A glutamate, set in a loop just after a tyrosine and an asparagine, is the landmark of the site considered here on the target, a lipocalin-like domain-containing protein from Bacteroidota. The binder is a nanobody of 122 residues. All complexes described are models, and every binding outcome is predicted from them rather than measured.

The target sequence, which may be one domain of the protein, is: MALLVLSLVACESDDPSENPVAIRDKYLGQWNVTENTGINHPQFYQVNIVAGDADDEIVIEGLYNEVNSKVVALVSGTQLSIPNQNSAGISYVGSGTANADYSQIALSFTANDGSGPDQIEAVLVP

The starting nanobody is: QVQLQESGGGLVQAGGSLRLSCAASGTISSSDMMGWYRQAPGKERELVASIYRDGRTEYADSVKGRFTISRDNAKNTVYLQMNSLKPEDTAVYYCAVIFQSQRTGRLRIVYWGQGTQVTVSS

Predicted structure:
């Protein structure tokens, strides 16, 4: 009769459905991008979101309609963070928010290809 | 600065045809594409057809075989011949100039037209 009461409670009471990989994987796939602000908006293109190296990472392929761009974002539930980074000669920094069912992402980012910052508000839908 | 003027939109019965024209004022770069986008109510704007200065063309799958894009470089004009029109083709059609970066291949629209309404009745 030495059942670990703590192990029973811990196994059943925690939030296993919030596995970082399971949450991160909700973002994966092709997304249609509409840039609603920025230079010469609107802009329309597709991106592909793939898993990053870490459990909470995604890689957004083709952001800013740059085919060689691979932008890492950090996932925390419905929140995305785009740390300051360079890809394919463009600097990126920003954040994003998915809706509750992960069927829409609002991104806010600054892209700079050397001609000055371009401040983008974009919406992604599958 | 380039300005784009669309014409040729209107109301047409299903199975009918329309020809859209878009005249550009000003100088278009030799590396630029021209194209047609469309936006139906409540839908995202989508590429319909594009044409390079050298005459290469691309089409959305939904219009292949029915639509033909062409250009007259001397007039800085792009055309969209739309045949076998369906109610699903009802949208505002926008002319665009698309810049392609020679360094990276990046595509960005650099000029939009005002749009012309196409309505296909059943």
């Amino acid at each position: 009769m030495a059942l670990l009461v703590l192990s029973l409670v811990a196994c059943e009471s925690d939030d296993p459905s919030e596995n970082p990989v399971a949450i991160r994987d909700k973002y994966l796939g092709q997304w249609n991008v509409t840039e609603n602000t920025g230079i010469n908006h609107p802009q329309f293109y597709q991106v592909n979101i793939v898993a990053g190296d870490a459990d909470d990472e995604i890689v957004i392929e083709g952001l800013y309609n740059e085919v060689n761009s691979k932008v890492v974002a950090l996932v925390s539930g419905t929140q995305l963070s785009i740390p300051n980074q360079n890809s394919a000669g463009i600097s990126y920094v920003g954040s994003g928010t998915a809706n509750a069912d992960y069927s829409q992402i609002a991104l806010s980012f600054t892209a700079n290809d050397g001609s000055g910052p371009d401040q983008i508000e974009a919406v992604l839908v599958p | 600065q380039v300005q784009l003027q669309e014409s040729g939109g209107g109301l047409v019965q299903a199975g009918g045809s329309l020809r859209l024209s878009c005249a550009a004022s000003g100088t278009i770069s030799s590396s630029d594409m021209m194209g047609w986008y469309r936006q139906a109510p409540g839908k995202e704007r989508e590429l319909v057809a594009s044409i390079y200065r050298d005459g290469r063309t691309e089409y959305a799958d939904s219009v292949k075989g029915r639509f033909t894009i062409s250009r007259d470089n001397a007039k800085n004009t792009v055309y969209l011949q739309m045949n076998s029109l369906k109610p699903e083709d009802t949208a505002v059609y926008y002319c665009a100039v698309i810049f392609q970066s020679q360094r990276t291949g990046r595509l960005r629209i650099v000029y939009w037209g005002q749009g012309t309404q196409v309505t296909v009745s059943s």

Residues are numbered sequentially along each chain, not by an antibody scheme. At the start, the binder's CDR3 lies along the target loop containing that glutamate, Glu66, and its neighbours Tyr64 and Asn65. It also reaches target Gln43 and forms salt bridges with target Glu35, Asp113 and Asp118. From the binder's framework, Arg45 and Trp112 rest against target Pro42 and Phe44, while Glu44 hydrogen-bonds to target Thr34. Each mutant is made from, and compared with, the best design so far, called the reference.

The CDR3 mutant T104H ranks lower than the starting design. Binder Thr104 sits against target Glu66 and hydrogen-bonds to it, whereas the histidine mutant cannot be placed reliably on the target. A short hydroxyl side chain is a good partner for a carboxylate, and the larger imidazole may be unable to reproduce its geometry.

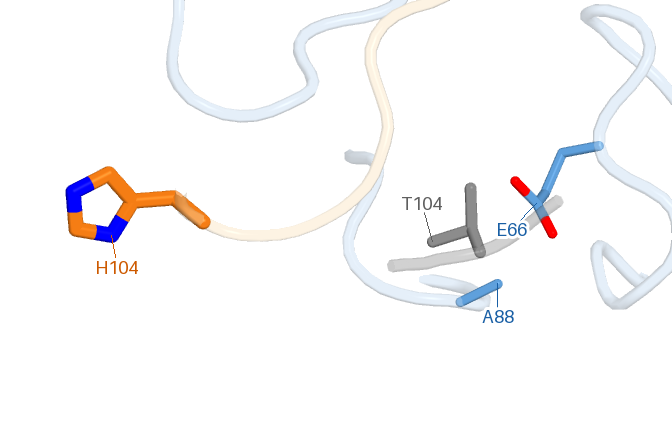
T104H is laid onto the reference pose beside target Glu66 and Ala88, with the old side chain in gray, the new one in orange and target residues in blue. These views use one predicted model apiece and draw its polar contacts as dashes; only those that persist from model to model count as bonds in the text.

In CDR2, R53S leaves predicted affinity about the same and is not retained. Binder Arg53 has no consistent partner on the target, which may be why losing its charge matters little, although the mutant's own binding mode is uncertain.

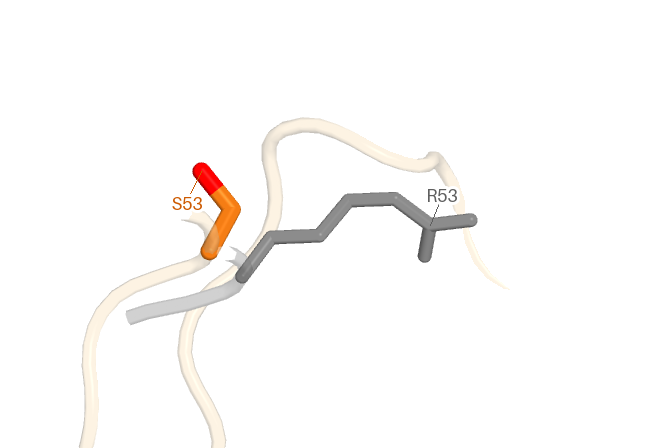
R53S is overlaid on the reference pose, with no target residue near enough to draw.

The CDR3 change L107F is computed to be unfavorable. Binder Leu107 hydrogen-bonds to target Asn65 through its backbone, a bond that phenylalanine could in principle keep, yet the mutant settles into no dependable arrangement. A rigid aromatic ring is perhaps hard to accommodate where the two chains approach so closely.

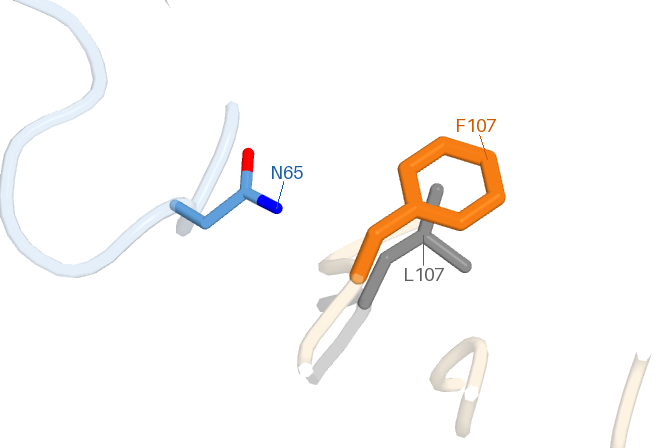
L107F is shown with target Asn65.

R108G, at the next CDR3 position, underperforms in silico. Binder Arg108 forms salt bridges with target Glu35 and Asp118 and lies against target Gln43 and Tyr64. The glycine mutant is not modelled with confidence. Removing the side chain forfeits those contacts and also frees the backbone, which may leave the loop less well organised for binding.

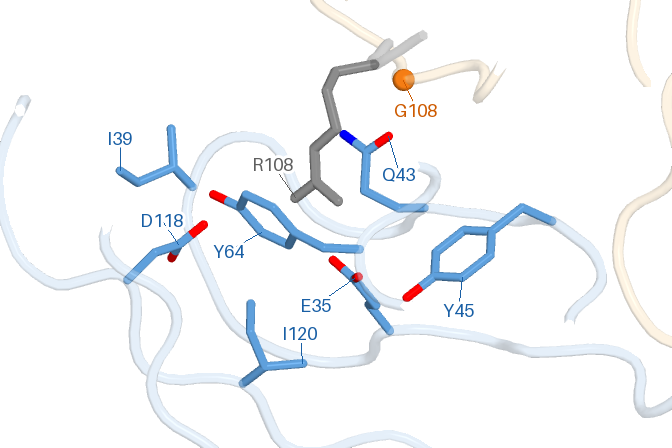
R108G is superimposed on the reference pose among target residues including Glu35, Gln43, Tyr64 and Asp118.

Predicted affinity is lower for I109L. The backbone of binder Ile109, in CDR3, hydrogen-bonds to target Gln43, and no trustworthy contacts can be assigned to the leucine mutant. Since the two residues are isomers, shape is the likely difference: branching at the β-carbon may help isoleucine hold the extended conformation suited to that bond.

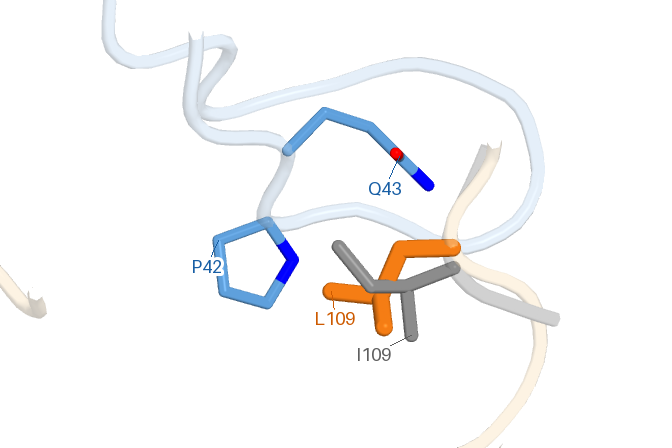
I109L is laid onto the reference pose next to target Pro42 and Gln43.

R108P is predicted to destabilize the complex. The binder gives up the arginine that pairs with target Glu35 and Asp118, and its position on the target becomes uncertain. Proline also lacks an amide hydrogen and restricts the main chain, so it could disturb the backbone bonds that binder residues 107 and 109 make on either side.

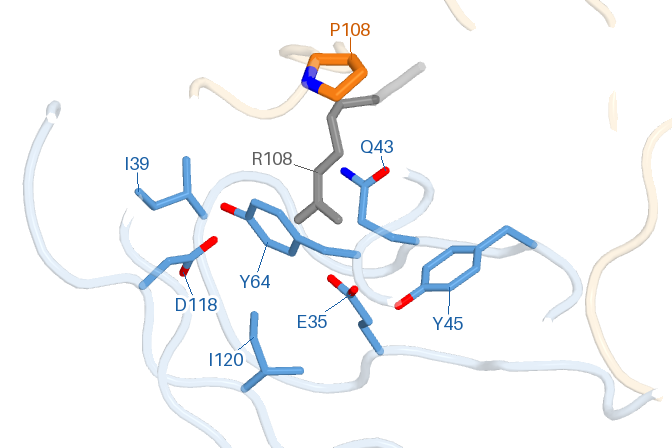
R108P appears on the reference pose, with target Glu35, Gln43, Tyr64 and Asp118 among the residues drawn.

The mutant R103L ranks below the reference. Binder Arg103, in CDR3, only grazes target Ala88, and the leucine version yields no convincing complex. So slight a contact does not explain the loss, though a positive charge may be useful near this acidic surface.

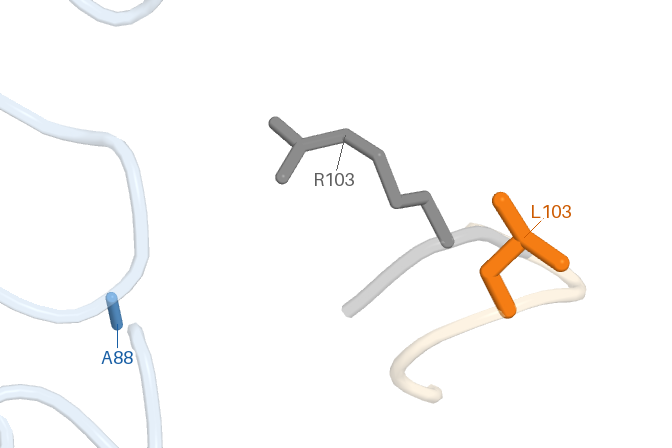
R103L is shown beside target Ala88.

L107M outperforms the reference in silico and is carried forward. Binder Met107 keeps the backbone hydrogen bond that leucine makes to target Asn65, and now also pairs with that residue main chain to main chain. Because the gain involves backbone atoms, the side chain probably acts indirectly. Unbranched, flexible methionine may let the loop seat itself in a way that neither forked leucine nor rigid phenylalanine allows.

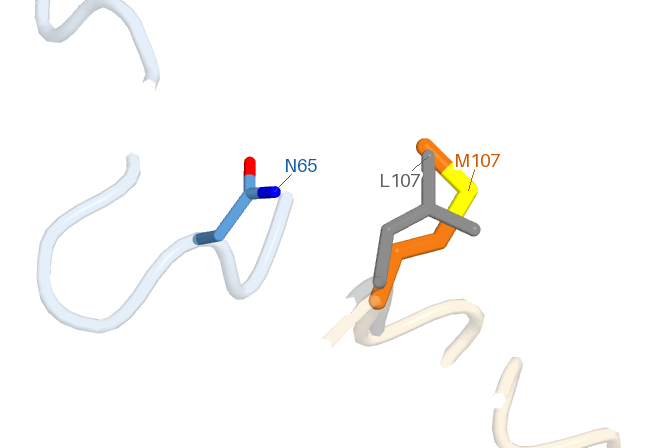
L107M is shown with target Asn65.

On this new reference, R108Y ranks far lower. Tyrosine cannot replace the salt bridges from binder Arg108 to target Glu35 and Asp118, and the model finds no clear placement for the mutant. The size of the drop suggests a steric problem as well, with a broad ring fitting poorly where the pliable arginine passes target Gln43 and Tyr64.

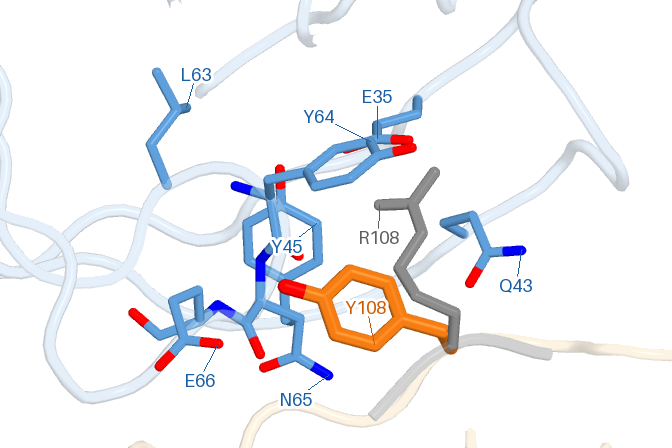
R108Y is overlaid on the reference pose near target residues including Glu35, Gln43, Tyr45 and Tyr64.

With R108T, predicted affinity is higher, and the mutant becomes the reference. Binder Thr108 rests against target Asn40 in place of the arginine's salt bridges and packing, and the nanobody shifts on the target. Binder Arg103 now hydrogen-bonds to the backbone of target Gly89 and Asp113, and binder Glu44 comes against target Val125. In exchange, binder Glu44 loses its hydrogen bond to target Thr34, binder Tyr37 leaves target Phe44, and binder Arg106 no longer lies against target Asp113.

The salt bridges at position 108 are therefore dispensable in the model, which the glycine, proline and tyrosine mutants alone would not suggest. Threonine is compact and β-branched, so it may support an extended backbone without the looseness of glycine, the constraint of proline or the bulk of tyrosine. The benefit cannot be assigned to any one contact in the rearranged interface.

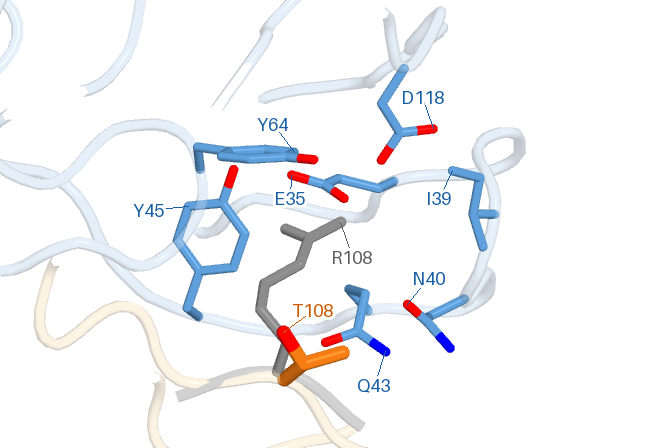
R108T is shown among target residues including Glu35, Asn40, Gln43 and Asp118.

G105A is predicted to stabilize the complex and joins L107M and R108T in the reference. Binder Gly105, in CDR3, makes only glancing contact with target Glu66, whereas Ala105 hydrogen-bonds to it through the backbone. The bond between binder Glu44 and target Thr34 also returns. A methyl group narrows the conformations open to the loop, and plausibly favors one that turns the backbone toward the glutamate.

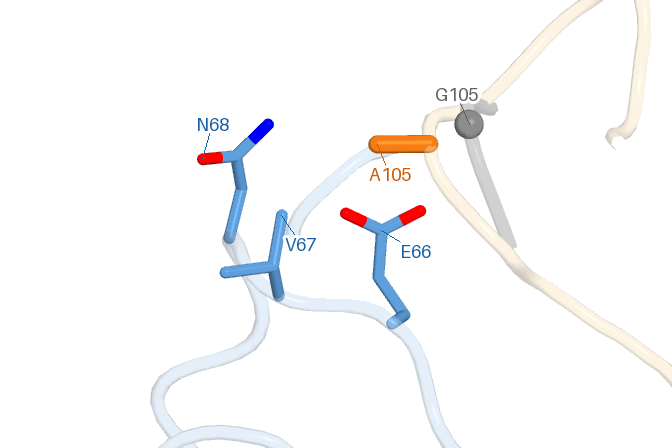
G105A is shown alongside target Glu66, Val67 and Asn68.

The change Q102E is computed to be roughly neutral, so the reference keeps glutamine. Neither residue at this CDR3 position engages the target persistently, and the added negative charge appears to be tolerated for that reason.

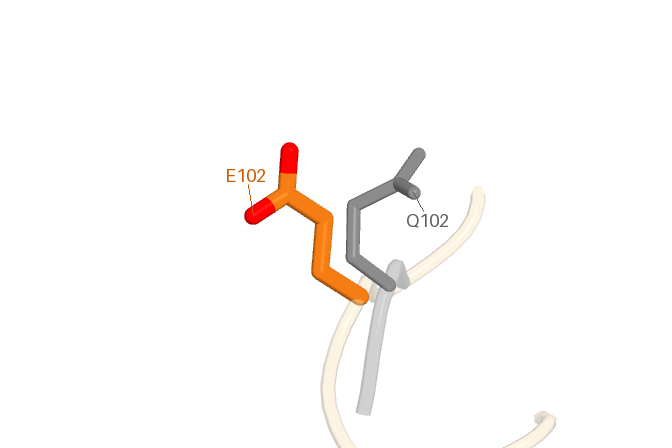
Q102E is shown with no target residue close enough to be drawn.

The adjacent change S101E underperforms by a wide margin in silico. Binder Ser101 likewise has no lasting contact with the target, and the mutant lacks a well-defined binding mode, so lost contacts cannot account for the result. Glutamate here might be repelled by nearby target Asp113, or be too large for the fold of the loop.

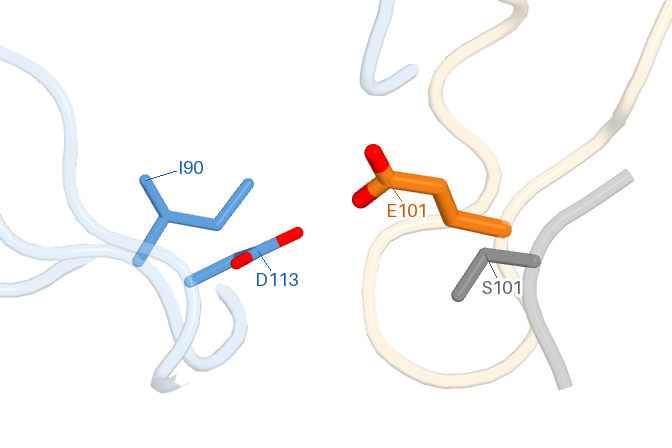
S101E is laid onto the reference pose near target Ile90 and Asp113.

Predicted affinity is far lower for T104N. Binder Thr104 still hydrogen-bonds to target Glu66 in the reference, while the asparagine mutant cannot be positioned with any certainty. Asparagine, like histidine, can donate a hydrogen bond, so polarity alone seems insufficient. The reach of the threonine hydroxyl, or its branched shape, is the more likely requirement.

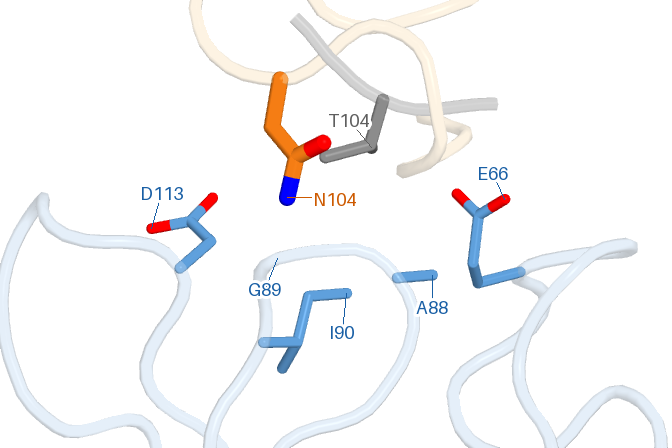
T104N is shown with target Glu66, Ala88, Gly89, Ile90 and Asp113.

In CDR1, S31I is computed to be strongly unfavorable. Binder Ser31 makes no stable contact with the target, and the isoleucine mutant gives no reliable complex. The contacts offer no explanation, although an indirect effect on the nanobody's loops is possible.

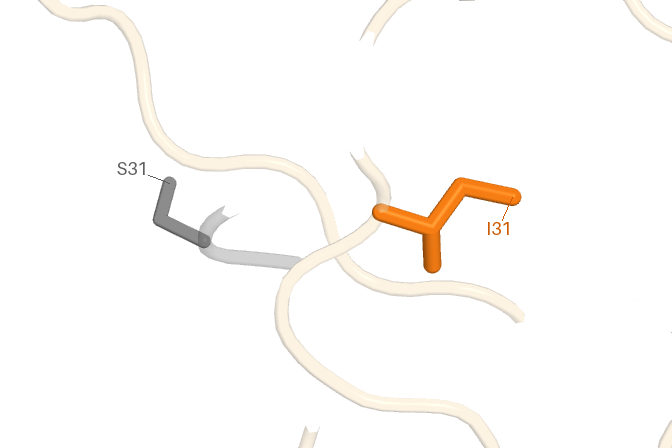
S31I is superimposed on the reference pose, with no target residue within drawing distance.

The best design overall combines G105A, L107M and R108T. It ranks far higher than the starting nanobody, and its interface is predicted with moderate confidence.

Its sequence is: QVQLQESGGGLVQAGGSLRLSCAASGTISSSDMMGWYRQAPGKERELVASIYRDGRTEYADSVKGRFTISRDNAKNTVYLQMNSLKPEDTAVYYCAVIFQSQRTARMTIVYWGQGTQVTVSS

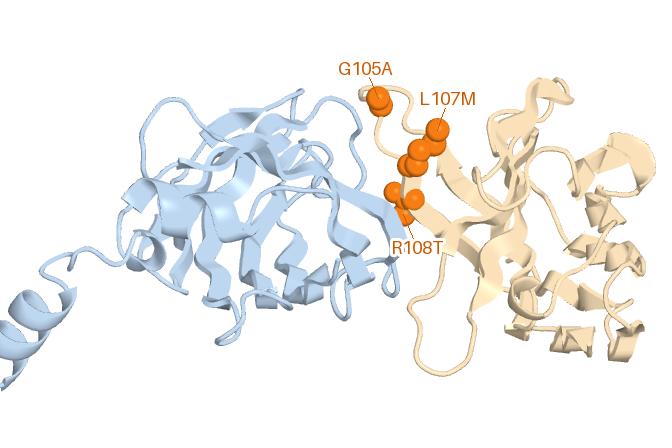
The whole final complex is shown with the target in pale blue, the binder in pale orange and the side chains changed by G105A, L107M and R108T as orange spheres.

Against this target, the predictions favor a CDR3 that binds largely through hydrogen bonds involving the backbone of one partner or both. Target Glu66 is held by binder Thr104 and by the main chain of Ala105 and Arg106, and that arginine also bonds to and lies against target Tyr64. The backbones of binder Met107 and Ile109 engage target Asn65 and Gln43, respectively, while binder Arg103 reaches the main chain of target Gly89 and Asp113. The framework completes the interface, with Trp112 on target Pro42 and Phe44, Arg45 on target Phe44, and Glu44 at target Thr34 and Val125, although no mutant tests these positions or Arg106.

The preferred binder side chains are those that appear to set up this geometry: arginine at 103, threonine at 104, alanine over glycine at 105, flexible methionine at 107, and β-branched threonine and isoleucine at 108 and 109. The predictions argue against aromatic rings at 107 and 108, glycine or proline at 108, histidine or asparagine at 104, and leucine at 103 or 109. They also favor keeping the small serines at 31 and 101, where isoleucine and glutamate, respectively, are costly even though neither serine has a steady hold on the target.